# Side-chain swaps in a minibinder against a Streptomyces DUF4279 protein

The target is a DUF4279 domain-containing protein from an unclassified Streptomyces.

Target sequence: MTTASYTYAERKWADTDATLVVRKDDLDPQAVTARLGLDPTATRLPGPARLRSAGDTSGLWLYQCSTAALGLPEQIDRVVDAVEERAGVLHELAAEGHEVTLTAFGFVGNGSVLEIMPQTALRIASLGIPLELRVSGSER

Starting binder: MKIEEKEIKSFFPDDKPEVEKTGGNLIQKWPGTNFKLVLSQSDEELSIKFEPNDIDDDDKEKILKILPKFLKFVEKILSQ

This is the structural model for those sequences.
Amino acid sequence: MTTASYTYAERKWADTDATLVVRKDDLDPQAVTARLGLDPTATRLPGPARLRSAGDTSGLWLYQCSTAALGLPEQIDRVVDAVEERAGVLHELAAEGHEVTLTAFGFVGNGSVLEIMPQTALRIASLGIPLELRVSGSER
Amino acid sequence: MKIEEKEIKSFFPDDKPEVEKTGGNLIQKWPGTNFKLVLSQSDEELSIKFEPNDIDDDDKEKILKILPKFLKFVEKILSQ
Repeated sequence: MTTASYTYAERKWADTDATLVVRKDDLDPQAVTARLGLDPTATRLPGPARLRSAGDTSGLWLYQCSTAALGLPEQIDRVVDAVEERAGVLHELAAEGHEVTLTAFGFVGNGSVLEIMPQTALRIASLGIPLELRVSGSER
Repeated sequence: MKIEEKEIKSFFPDDKPEVEKTGGNLIQKWPGTNFKLVLSQSDEELSIKFEPNDIDDDDKEKILKILPKFLKFVEKILSQ
């Protein structure tokens, strides 16, 4: 599945998504779902402890928007809309040792411009959870 | 790493962020604010983490000014 190697212009960020990530070495996805009252889009059970030195084996609970038509700021808004009434529970989970982060991901190609609206950052800051921007595809 | 402490400090001479290097991360604390920015770098990915902590009204005003400047700094470094 190879996309054509020539384009007239690239989007600012390609293949974007925004995800609320709840992570912990011994995460129980059913417990997180029950506490939040929100179905995840994906989960990962924690891996065996003996494999932790080989890589990240943390349990994950994810709520993601990756709708291609929306672009990253609206993808973030969709995730925040779903979880903002649950901010108190997110803080409780963080206090109990979960890593709770809103992650924005995208590929930056030649000619792409890294852009996040400041108002987006403020909305997330008002929830009191970290925002992480992960940018991939840079040539160095 | 592509980005070092002195590049951040020289790009923001008036803001004077405090920069700490911890475990391969560059942590920026901005005077008069409760938030921090954590920069993590690898050969394949750049991660910029904004960490709020009891954000007040003054912090909100500084986020609107500082975060866009920091993103422009990152874009400048990545574009060279």

All structures and binding effects here came from computation, with nothing measured in a lab.

## 1. K60F and E75I

Swapping K60F and E75I into the starting binder, the first template, was predicted to be deleterious. Both replaced a charged side chain on the binder's second helix with a hydrophobic one. Position 60 moved from the target's L122 to A125, while I75 packed against target V108, where the glutamate had only grazed V113 and L114. Binder E45 also stopped packing on target R134. The new hydrophobic contacts apparently did not repay what was lost.

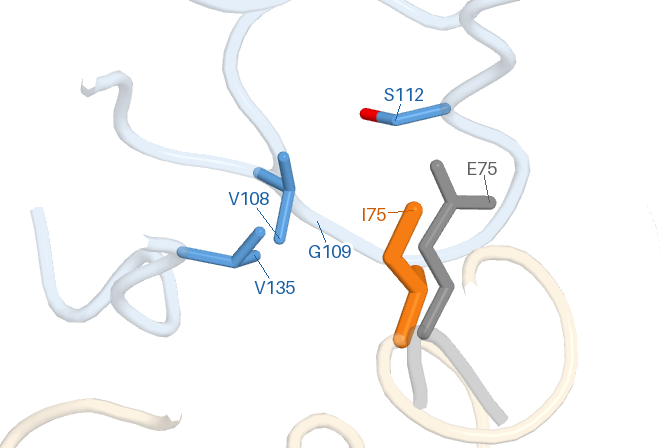
E75I near target V108, G109 and S112, with the old binder overlaid on the new pose (old side chain gray, new orange, target residues blue). The close-ups each come from a single predicted structure, whose polar contacts are dashed; only those that persist from model to model count as bonds in the text.

## 2. I48N and L67M

With I48N and L67M, the modelled interaction got much weaker, and no reliable binding pose emerged. In the template, I48 on the binder's fourth strand had made a backbone hydrogen bond with target L133, and helix residue L67 had brushed target A121. Asparagine is a poorer strand former than isoleucine and costly to bury, so it may have unsettled the strand pairing, though neither swap was tested alone.

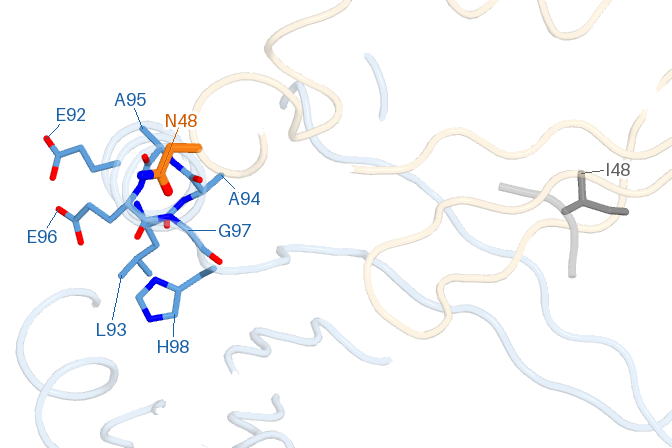
I48N, with the mutant overlaid on the earlier design's pose and target residues E92 to H98 shown.

## 3. E44N and E61Q

The pair E44N and E61Q was predicted to be beneficial and became the template. In the loop leading into the binder's fourth strand, E44 had only skimmed target V135 to G137, whereas N44 formed a backbone hydrogen bond with G137. Helix position 61 made no lasting contact either way. An extended strand pairing is a plausible explanation, but removing negative charge at either site could also have mattered.

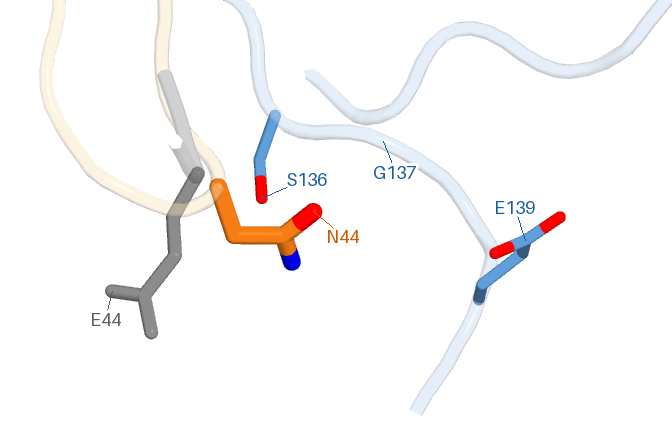
E44N beside target S136, G137 and E139.

## 4. L64A and L71F

L64A with L71F came out neutral in the prediction, so the template stayed. On the binder helix, the smaller A64 traded target P118 for A121 and kept L122. The larger F71 held on to target L114 and I116 and added W13 and L133. Binder K60 and I63 also reached target A125, yet the extra packing brought no net gain.

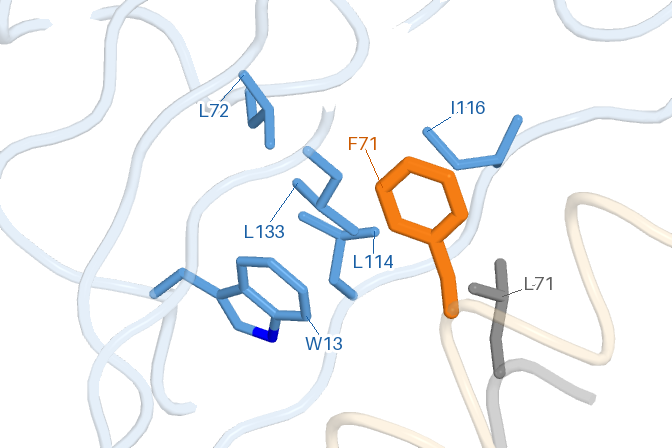
L71F among target W13, L114, I116 and L133.

## 5. E45M, L46E and F50W

Together, E45M, L46E and F50W were predicted to be strongly deleterious, leaving no trustworthy pose. All lay on the binder's pairing strand. E45 had formed a salt bridge with target R134, L46 had bonded to the backbone of V135, and F50 had bonded to that of L131 while packing against A125. Losing the charge pair, placing an acid beside a valine or crowding in a larger ring could each have done harm.

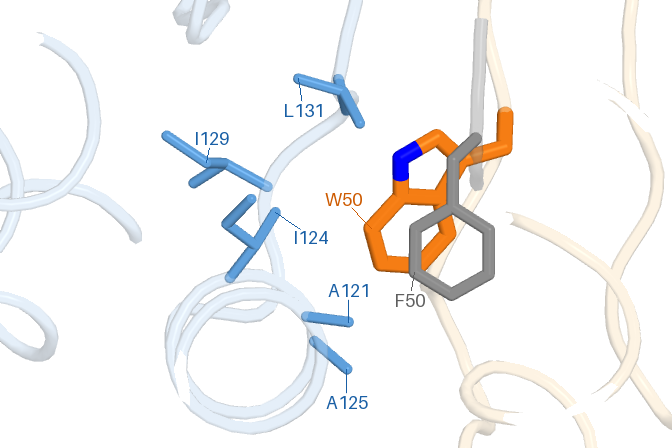
F50W near target A121, I124, A125 and L131.

## 6. L46V and S47T

The modelled interaction weakened with L46V and S47T, although both new residues generally suit strands. Binder V46 kept the backbone bond to target V135. T47 rested against target E132 and R134 but lacked the hydrogen bond that serine had made to E132. That loss may explain the result, which a new bond from binder S79 to the backbone of target G109 did not rescue.

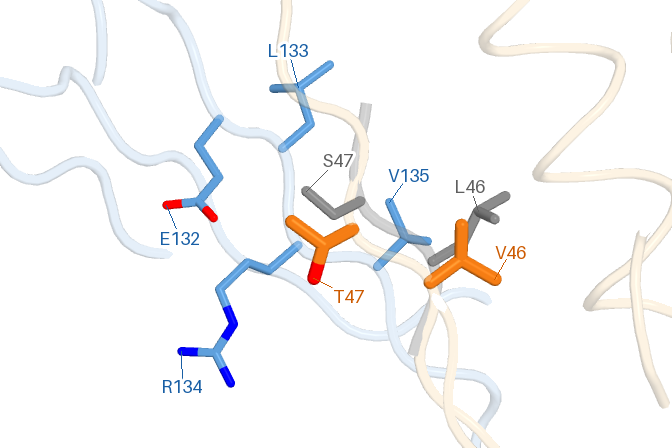
S47T and L46V opposite target E132 to V135.

## 7. L46V, L64A and S79L

Combining L46V, L64A and S79L made the modelled interaction much stronger, and this mutant became the template. Binder V46 again paired with target V135, and A64 again sat against A121 and L122. Near the end of the helix, L79 packed on target V108, where serine had made no steady contact. Binder K60 gained target A125 and S126, and L67 gained A121, while K49 lost its salt bridge to target E99.

The hydrophobic contact at 79 is an appealing explanation, since the other swaps had already appeared without a gain. They had different partners then, however, so the credit belongs to the combination.

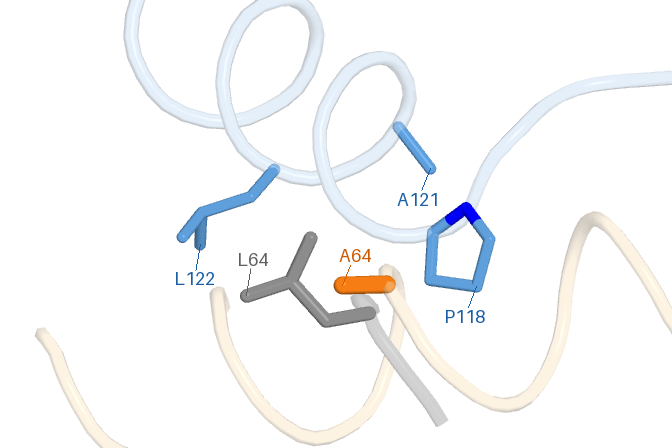
L64A beside target P118, A121 and L122, with the old binder overlaid on the new pose.

## 8. I55V and L78Q

I55V plus L78Q was predicted to be deleterious. Shortening binder loop residue 55 removed its contact with target A125. On the helix, Q78 still touched target V108, but exchanged leucine's packing against V135 for a hydrogen bond to that residue's backbone. The polar bond probably could not make up for the hydrophobic contact lost across both sites.

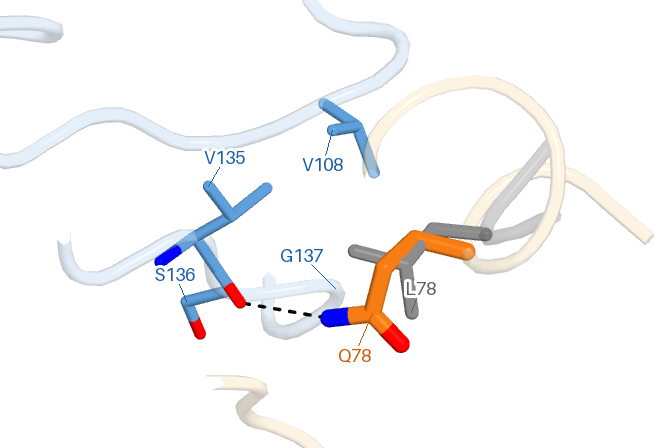
L78Q near target V108 and V135 to G137.

## 9. E51L, I66V and L71F

A large drop in predicted binding followed E51L, I66V and L71F. Binder positions 51, on the strand, and 66, on the helix, had no steady target contact before or after. F71 again reached target W13 and L133, and let go of E115. Elsewhere, binder E45, F50 and P68 lost their packing against target R134, A125 and P118, respectively. The interface seems to have shifted, but the contacts do not reveal which swap was responsible.

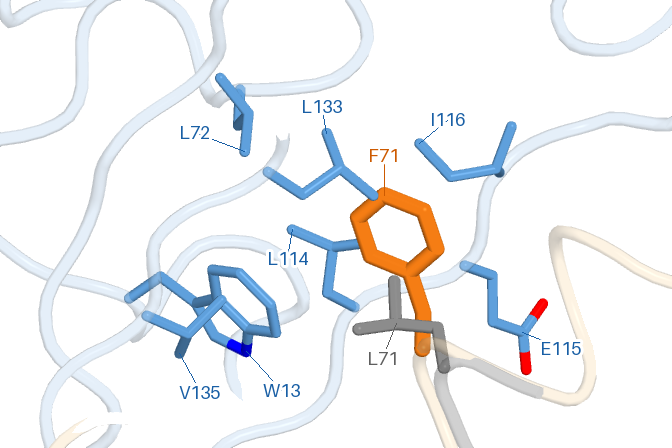
L71F among target W13, L114 to I116 and L133.

## 10. P52A and I63K

The mutant carrying P52A and I63K bound far more weakly in the prediction and had no dependable pose. At the end of the binder strand, P52 had nestled against target G128, I129 and P130, while helix residue I63 had lightly touched A121 and A125. Removing the rigid proline ring or bringing a charge near those alanines may have disrupted this end of the interface.

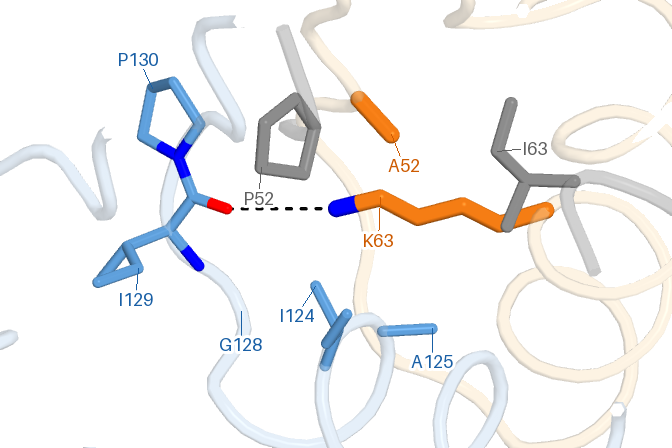
I63K and P52A near target I124, A125 and G128 to P130.

## 11. V46Y, P68E and L79R

V46Y, P68E and L79R were predicted to be highly deleterious. Binder Y46 preserved the backbone bond to target V135, but the helix fared worse. P68 had packed against target I116, P118 and A121, whereas E68 only grazed I116 and P118. R79 left target V108 and merely brushed S112 and V113. Charged side chains seem poorly suited to these nonpolar patches.

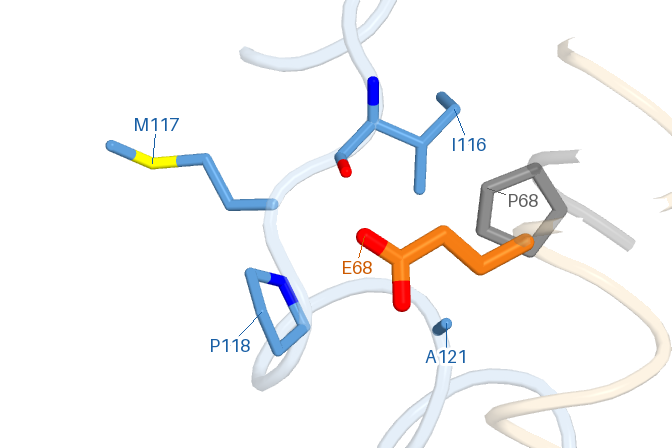
P68E beside target I116, M117, P118 and A121.

## 12. K60R and P68V

The modelled interaction got much weaker with K60R and P68V. Binder R60 kept target S126 but lost A125, as did binder F50 and I55 their contacts with that alanine. V68 made only glancing contact with target I116 and A121. Valine is nonpolar and still failed to reproduce the packing, which suggests that proline's shape matters here, although the arginine may share the blame.

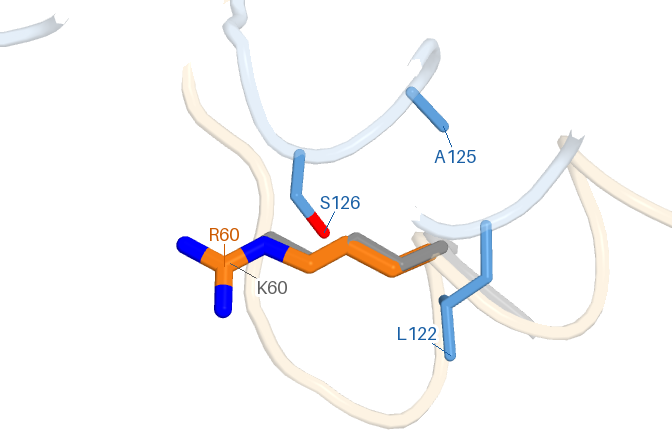
K60R near target L122, A125 and S126.

## 13. V46F, I48V and A64K

The predicted effect of V46F, I48V and A64K was neutral, and the template was retained. On the binder strand, F46 added packing against target V135 and V48 lost packing against L133, with the backbone bonds intact. On the helix, K64 lay against target P118 and L122, where alanine had touched A121 and L122. Either these positions tolerate changes in size, or gains and losses cancelled.

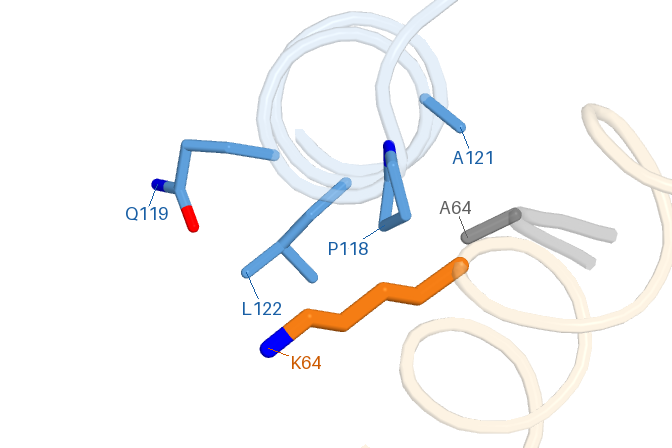
A64K near target P118, Q119, A121 and L122.

## 14. N44D and E75D

Though modest in chemistry, N44D and E75D were predicted to be strongly deleterious. Binder D44 kept its hydrogen bonds to target S136 and G137 but stopped packing on G137. The shorter D75 lost target V108, as did binder L79. Aspartate is a weak helix former and may have loosened the end of the helix. An acid at 44 may also be unwelcome, in keeping with mutant 3.

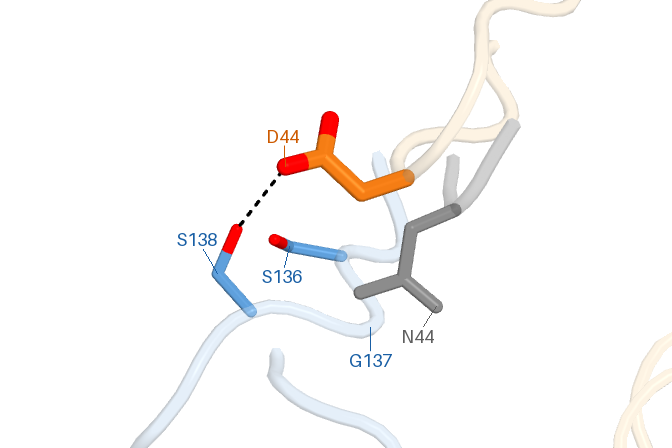
N44D beside target S136, G137 and S138.

## 15. A64M and L67N

A64M with L67N greatly weakened the modelled interaction, and the binder adopted a different pose. Binder L67 had packed against target A121 and L131, while N67 made no lasting contact. M64 left target A121 and L122 and bonded to the backbone of L133. Since leucine and lysine had been accommodated at 64, size alone is an unlikely cause, and the polar residue at 67 is the more natural suspect.

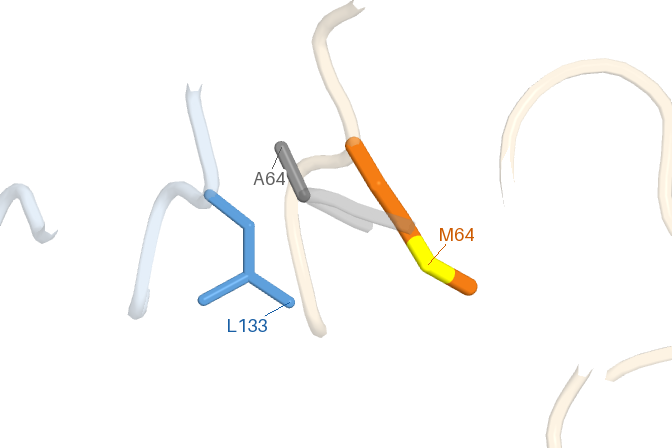
A64M beside target L133, with the old binder overlaid on the new pose.

## 16. F50Y and I63T

F50Y and I63T were predicted to be beneficial, and both were carried forward. Binder Y50 kept phenylalanine's packing against target A125 and L131 and its backbone bond to L131. T63 settled against A125, which isoleucine had only brushed. Binder N44 and A64 lost packing on target G137 and A121, respectively, so the contacts only partly explain the gain.

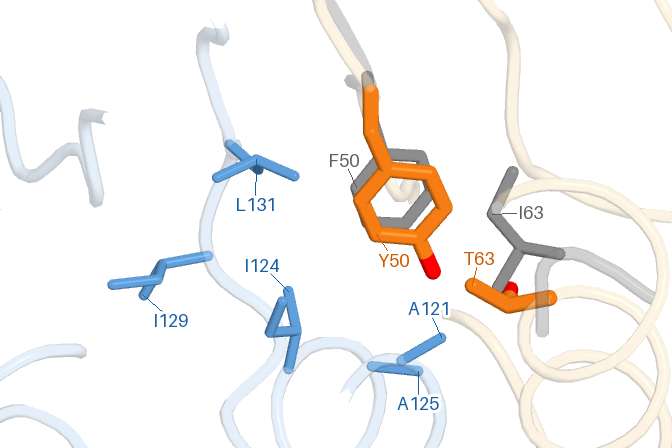
F50Y and I63T near target A121, I124, A125 and L131.

## What the target wants from a binder

Mutant 16 was the best design overall, with a confidently modelled interface and much stronger predicted binding than the start. It carried E44N, L46V, F50Y, E61Q, I63T, L64A and S79L.

Final binder: MKIEEKEIKSFFPDDKPEVEKTGGNLIQKWPGTNFKLVLSQSDNEVSIKYEPNDIDDDDKQKTAKILPKFLKFVEKILLQ

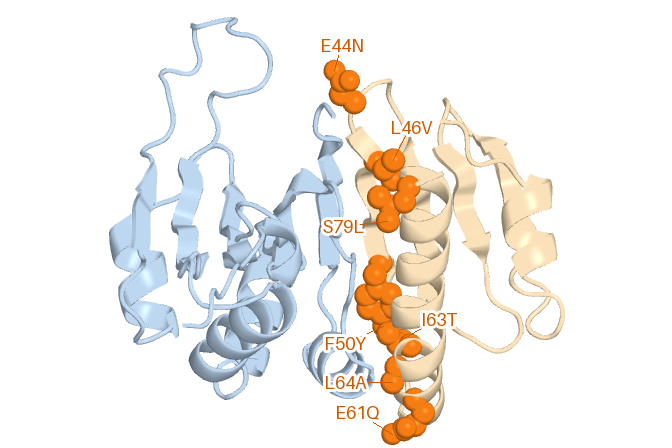
The final complex, with the target pale blue, the binder pale orange and side chains that differ from the start as orange spheres.

Most swaps were tested in groups, so single-position preferences are inferences. The predictions favor a binder strand that pairs with the target's backbone from L131 to G137, with asparagine at 44, hydrophobic residues at 46 and 48, and tyrosine or phenylalanine at 50. Binder E45 and S47 supply polar partners for target R134 and E132, while P52 covers target G128 to P130.

Alongside that strand, they favor a helix with a largely nonpolar face. Binder K60 and T63, helped by loop residue I55, meet target A125. A64, L67 and P68 cover the patch formed by target I116, P118, A121 and L122. L71 and the long E75 lie against target L114, and leucines at 78 and 79 suit the area around V108.

The predictions argue against acids at binder positions 44 and 46, asparagine at 48 or 67, charges at 63, 68 or 79, and replacing either interface proline. Extra bulk at 71 brought more contacts, but neither mutant carrying it improved predicted binding.